Client: A tryptophan sits on a strand in the binding site of my target, a Calx-beta domain-containing protein from an unclassified Microcoleus. How does my minibinder meet it?

Target: MAFILSSKEFWVAEGGKVRGAVLRKGDTSLREVVMLSTSARSAKPGVDYQHIEKEIEFLPGERQLDFDIQIYRDNQPEFQEEFAIQLLRVPQTHFGYAGQLEEPNIAIVKILDMDT

Starting binder: QLSEKERIILKFFRKQYEKYAKKNRGKFSDEQLEELFEEFAEEQLEELEEQGGGLTEKNLKKIAENQMQQQLQFLETLLELESEQ

A model of the two together, with the target as the first chain:
Amino acid sequence: MAFILSSKEFWVAEGGKVRGAVLRKGDTSLREVVMLSTSARSAKPGVDYQHIEKEIEFLPGERQLDFDIQIYRDNQPEFQEEFAIQLLRVPQTHFGYAGQLEEPNIAIVKILDMDT
Amino acid sequence: QLSEKERIILKFFRKQYEKYAKKNRGKFSDEQLEELFEEFAEEQLEELEEQGGGLTEKNLKKIAENQMQQQLQFLETLLELESEQ
Repeated sequence: MAFILSSKEFWVAEGGKVRGAVLRKGDTSLREVVMLSTSARSAKPGVDYQHIEKEIEFLPGERQLDFDIQIYRDNQPEFQEEFAIQLLRVPQTHFGYAGQLEEPNIAIVKILDMDT
Repeated sequence: QLSEKERIILKFFRKQYEKYAKKNRGKFSDEQLEELFEEFAEEQLEELEEQGGGLTEKNLKKIAENQMQQQLQFLETLLELESEQ
């Protein structure tokens, strides 16, 4: 059993939302936890996109949990900006098992400029 | 009513679903796939209306291709669940 991102790449317009999912492959009978985090590349967290760093809990029977990330719109000079979404293993806790990761466990988000 | 850009995207989604159905004959009923496609397409067209007004056709196709890739991965995950137990 393993966790993956729904894509290795996301394309999104300024002002839009990244809509993605964390998928659990294989056995779904356990309560498992994985970390979902954004990480900066050329785009700046909190300025260009909504920063996320949270644990995602899969209850028994859950195979897919969705997430979204708001992309902020601004009027600055355009070049395409990027950030990453990562799945990370959490330390095992008494509330859940840490899930294994498979690729894609990192995705690149490419922010498209609005044409005027 | 659908814009020209939305019609192009819907045709792309339909073609990709038909390709998937042909490759995966017998894994989903035709009724299951049609329901999944319509739900997916409705959601993605709403999203496109919210964010896509200023995008070129090329950029809209990139977004649509990415959306389609995610849906196809979801379908594969459903199949894997059925094969496990």

Consultant: That is W11, and the binder's third helix lies across it, running from target L112 to L23 and R63. The preceding binder loop meets target A13 and M114, while helix 2 reaches G16 and R19. All structures and binding effects here are computed rather than measured.

Client: Binder Q70, in helix 3, touches target S7 and F10 and hydrogen-bonds to S6 and the R19 backbone. What does Q70N do?

Consultant: Predicted binding is stronger, so this variant becomes the parent, the design that further edits build on. N70 hydrogen-bonds to target S7 and the E9 backbone. The binder shifts, its N66 and N59 gaining bonds to the backbones of target W11 and D113, respectively. The shorter amide may seat the helix better.

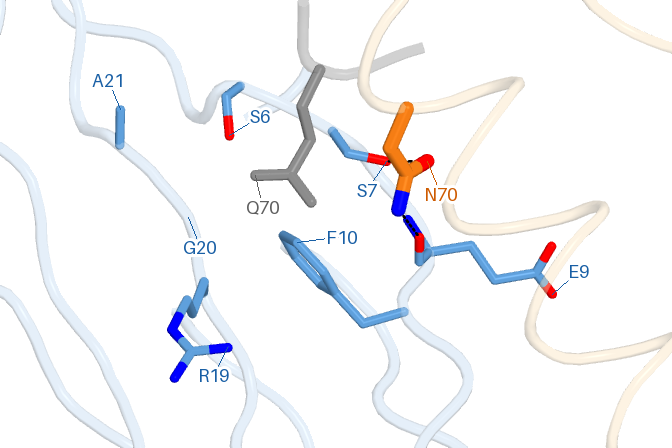
Q70N near target S6, S7, E9, F10 and R19, with the old side chain gray, the new one orange and target residues blue. Here and below, any dashes link polar atoms that lie close in one sampled model; the description keeps to bonds found in a majority of the models.

Client: Binder N59, early in helix 3, has that D113 bond and rests against target L112. What about N59Q?

Consultant: It is predicted to be strongly deleterious, and the binder has no reliable placement. The extra methylene may not fit here.

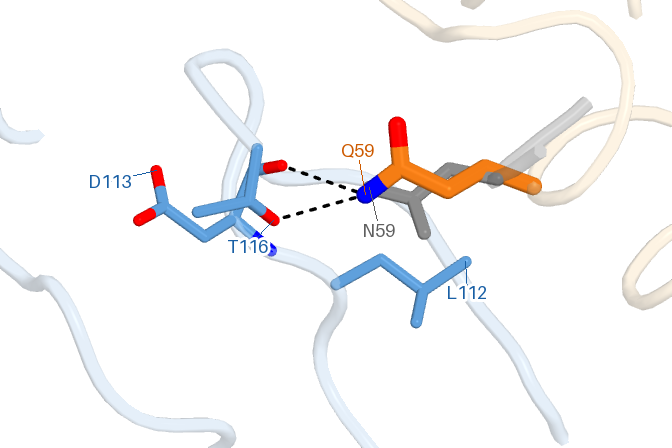
N59Q beside target L112, D113 and T116.

Client: Binder N66 lies against target F10 and W11, bonding to the E9 and W11 backbones. And N66S?

Consultant: Predicted binding is reduced. The binding mode is uncertain, but serine is probably too short to bridge both backbone sites as an amide can.

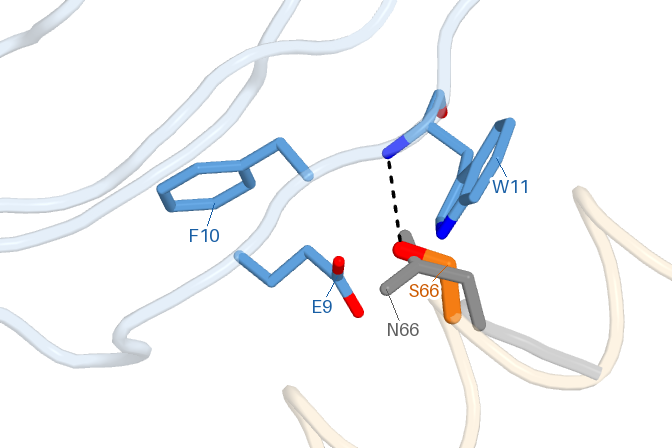
N66S with target E9, F10 and W11.

Client: Binder E4, in helix 1, makes no consistent target contact. How does E4K fare?

Consultant: The edit is predicted to be neutral and is not kept. Lysine finds no steady partner either, presumably being too far from the target.

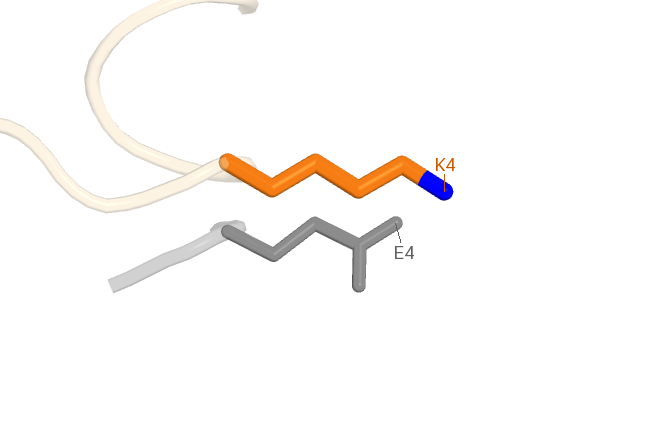
E4K, with no target residue near enough to draw.

Client: Binder L81, late in helix 3, leans on target K25 and R63. What happens with L81E?

Consultant: Predicted binding is essentially unchanged, so leucine stays. Glutamate keeps those contacts, adding a salt bridge to target R63 and a hydrogen bond to the G26 backbone, while binder N59 loses its D113 bond. The cost of stripping water from a carboxylate may cancel the gains.

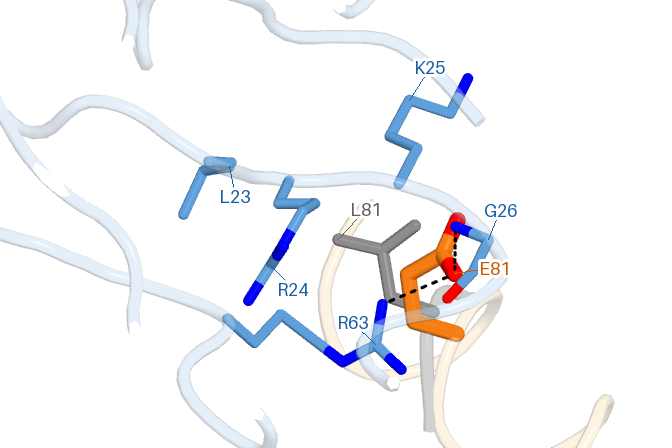
L81E among target L23, K25, G26 and R63.

Client: And L81I, against the same K25 and R63?

Consultant: This variant is predicted to bind about as well as the parent, which stands. Isoleucine touches both residues, suggesting that their aliphatic stems accept either shape.

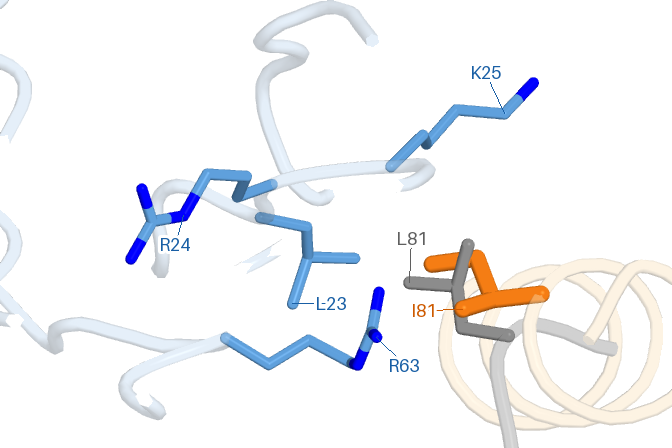
L81I beside target L23, R24, K25 and R63.

Client: Binder G53, in the loop before helix 3, has no regular target partner. What of G53K?

Consultant: The variant is predicted to bind more tightly and becomes the parent. K53 only grazes target M114; binder L78 gains contact with target R63, and binder N59 loses its D113 bond. These contacts don't clearly explain the gain.

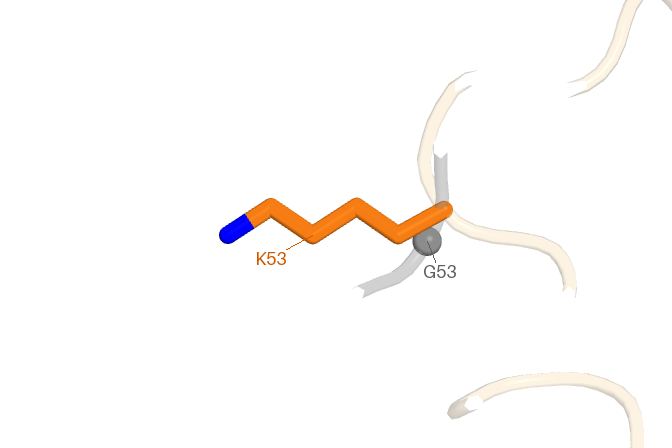
G53K, with no target residue close enough to show.

Client: In this parent, binder L81 still touches target K25 and R63. What does L81E do here?

Consultant: Predicted binding is weaker, although the R63 salt bridge and G26 backbone bond form again. Such exposed polar pairings apparently bring no net benefit. Why the two parents respond differently is unclear.

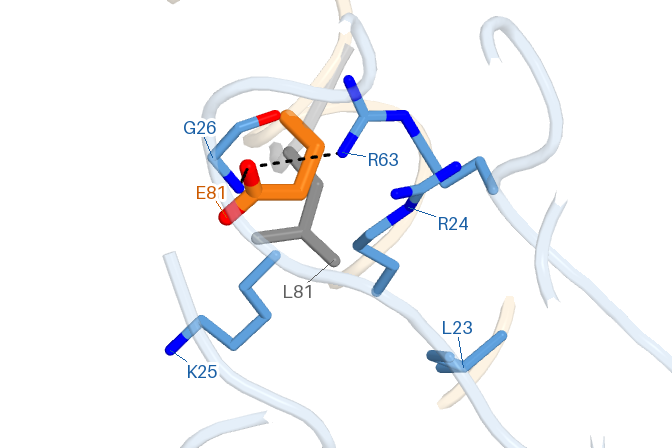
L81E with target L23, K25, G26 and R63.

Client: Binder T77, in helix 3, contacts target L23. How about T77I?

Consultant: That edit is predicted to be deleterious. Isoleucine reaches target I4 as well as L23, but binder L78 leaves target R63. The added bulk may nudge the helix out of position.

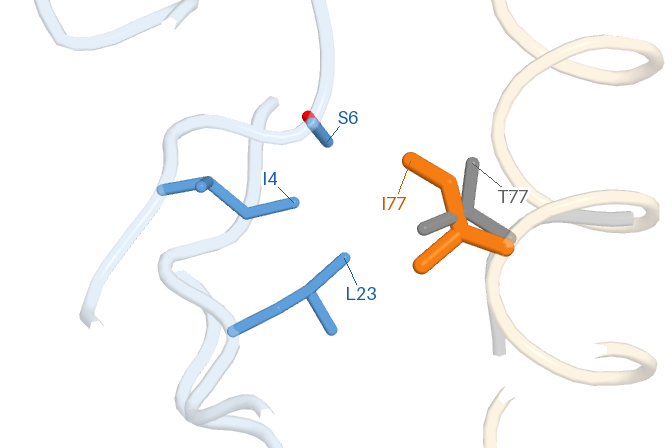
T77I near target I4, S6 and L23.

Client: Binder Q73, a turn earlier, has no stable target contact in this parent. And Q73D?

Consultant: Predicted binding is reduced. Aspartate also lacks a partner, while binder T56 and L78 lose target T116 and R63, respectively. Aspartate is a poor helix former, so the effect may be indirect.

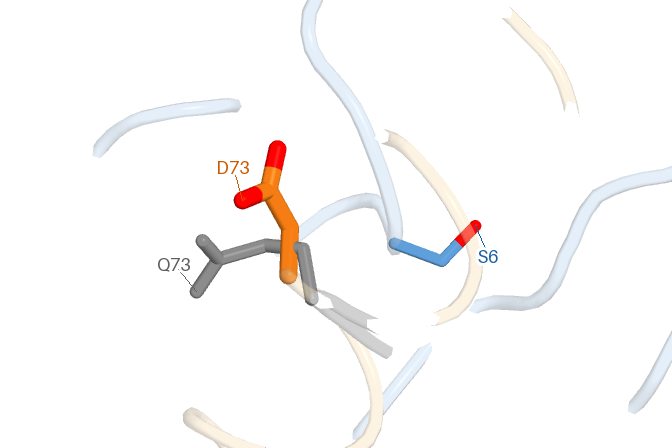
Q73D near target S6.

Client: What does L81I do on this parent, where the leucine meets target K25 and R63?

Consultant: It is predicted to be neutral and is not adopted. Both contacts persist, though binder L78 loses R63. The two isomers seem largely interchangeable here.

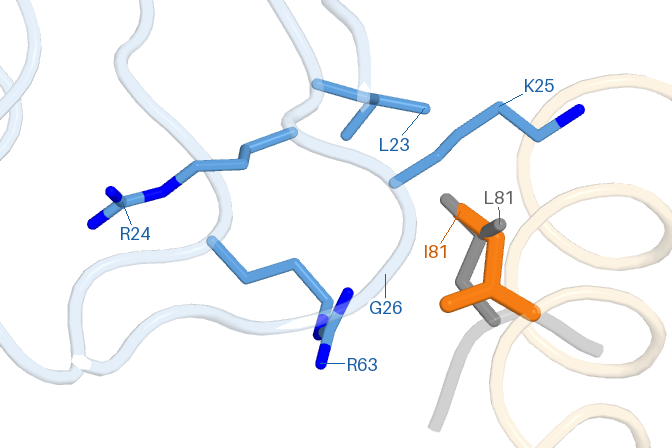
L81I among target L23, K25, G26 and R63.

Client: Binder G54, in the loop, brushes target M114 and D115. What follows from G54V?

Consultant: Predicted binding is far weaker, and no dependable complex emerges. The loop may need a backbone conformation that glycine adopts easily and branched valine resists.

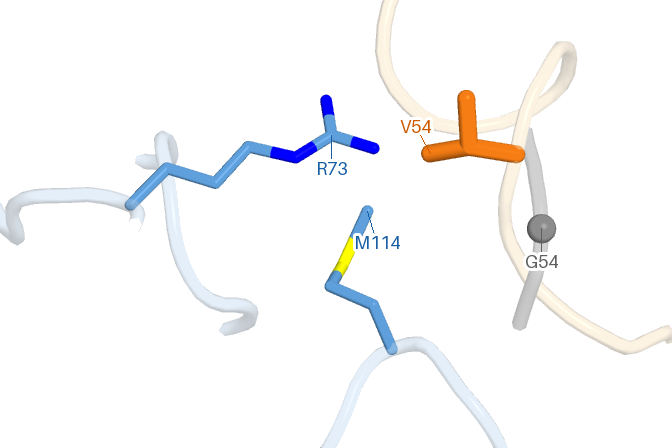
G54V with target R73 and M114.

Client: Binder N66 still bonds to the target's E9 and W11 backbones and touches F10 and W11. How does N66S fare with K53 present?

Consultant: This variant is predicted to bind more weakly. Serine keeps only the E9 bond, and the binder slides: its Q51 and G54 gain bonds to the target backbone at A13 and D115, but its T56, K62 and I63 lose packing. The new bonds apparently cannot replace asparagine's bridge.

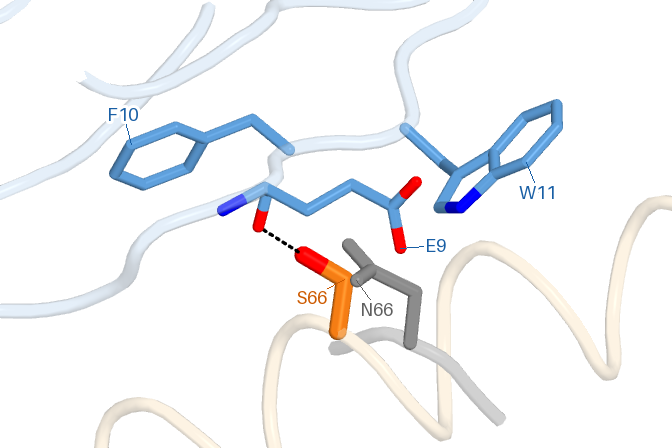
N66S beside target E9, F10 and W11.

Client: Binder N59 now simply rests on target L112. What about N59E?

Consultant: Predicted binding is sharply reduced, with no trustworthy arrangement to inspect. Target D113 might repel the charge, but uncharged glutamine also fares badly, so extra length or the loss of asparagine's geometry is the likelier shared cause.

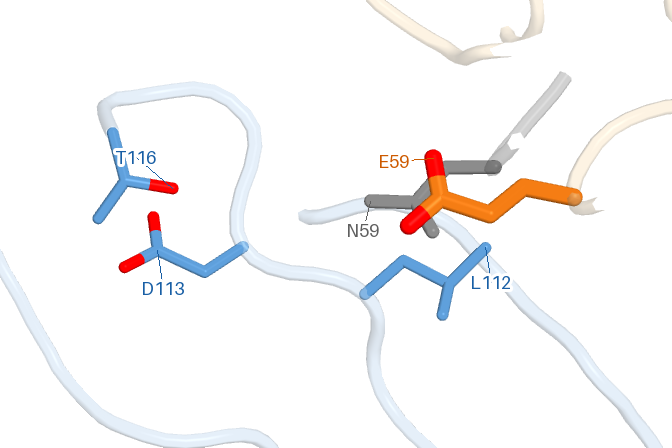
N59E near target L112, D113 and T116.

Client: Binder F74, in helix 3, nestles among target S6, A21, L23 and Q64. And F74I?

Consultant: The prediction is weaker binding. Isoleucine retains S6 and L23 but misses A21 and Q64, and binder K62 loses target L112. The broad ring probably covers a patch that isoleucine cannot span.

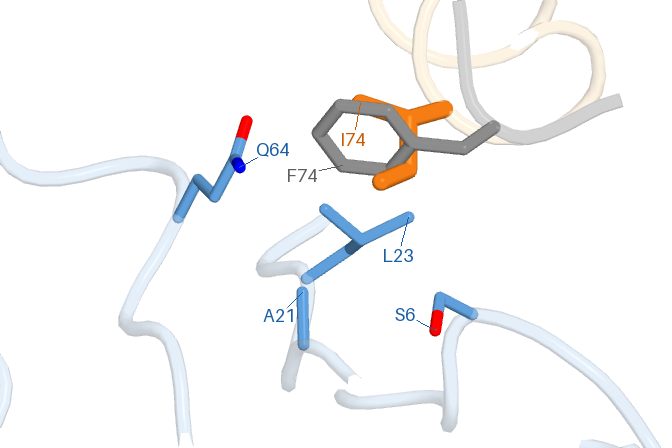
F74I among target S6, A21, L23 and Q64.

Client: Binder L55, in the loop, lies against target A13 and M114, with a backbone-to-backbone hydrogen bond to M114. What does L55E do?

Consultant: It is predicted to be highly deleterious, leaving the binder's position unresolved. A carboxylate is probably costly to bury against those nonpolar side chains, especially with acidic target residues nearby.

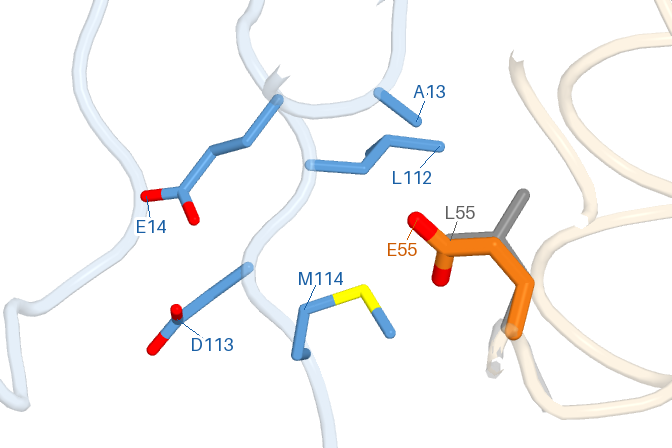
L55E with target A13, E14, L112, D113 and M114.

Client: Binder Q51, in helix 2, touches target G16. How about Q51E?

Consultant: Predicted binding is improved, and the edit is kept. Glutamate touches the same G16, so contacts alone don't explain it. Attraction to nearby target K17 is plausible, though no salt bridge to it appears.

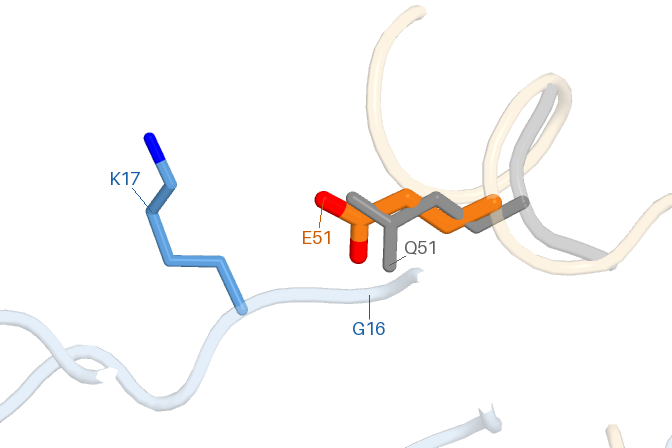
Q51E beside target G16 and K17.

Client: Which design comes out best overall?

Consultant: The one carrying Q70N, G53K and Q51E, which is predicted to bind much more tightly than the starting binder.

Its sequence: QLSEKERIILKFFRKQYEKYAKKNRGKFSDEQLEELFEEFAEEQLEELEEEGKGLTEKNLKKIAENQMQNQLQFLETLLELESEQ

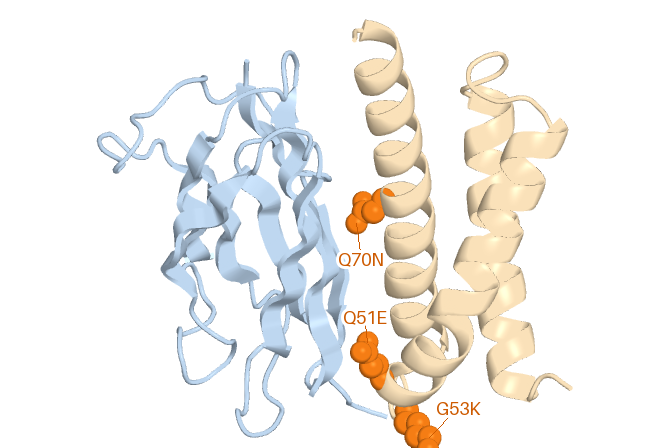
The whole final complex, with the target pale blue, the binder pale orange and side chains that differ from the start as orange spheres.

Client: So what does this target want from a binder?

Consultant: The predictions favor a helix whose short amides hydrogen-bond along the target from S7 to W11: asparagine at binder positions 66 and 70. On either side they favor nonpolar packing, with binder L55 on target A13 and M114, and the ring of binder F74 over target A21 and L23. They also favor asparagine at 59, against target L112, and glycine at 54. Lysine at 53 and glutamate at 51 help for less certain reasons. Binder K62 and I63 cover target W11, and binder E47 forms a salt bridge with target R19, though no variant tests these positions.

The predictions weigh most heavily against a longer side chain at binder position 59, valine at 54 and an acid at 55. They also disfavor serine at 66, aspartate at 73 and isoleucine at 74 or 77. Position 81 accepts leucine or isoleucine, while glutamate is neutral at best despite its salt bridge, so an added contact alone is no reason to expect tighter binding.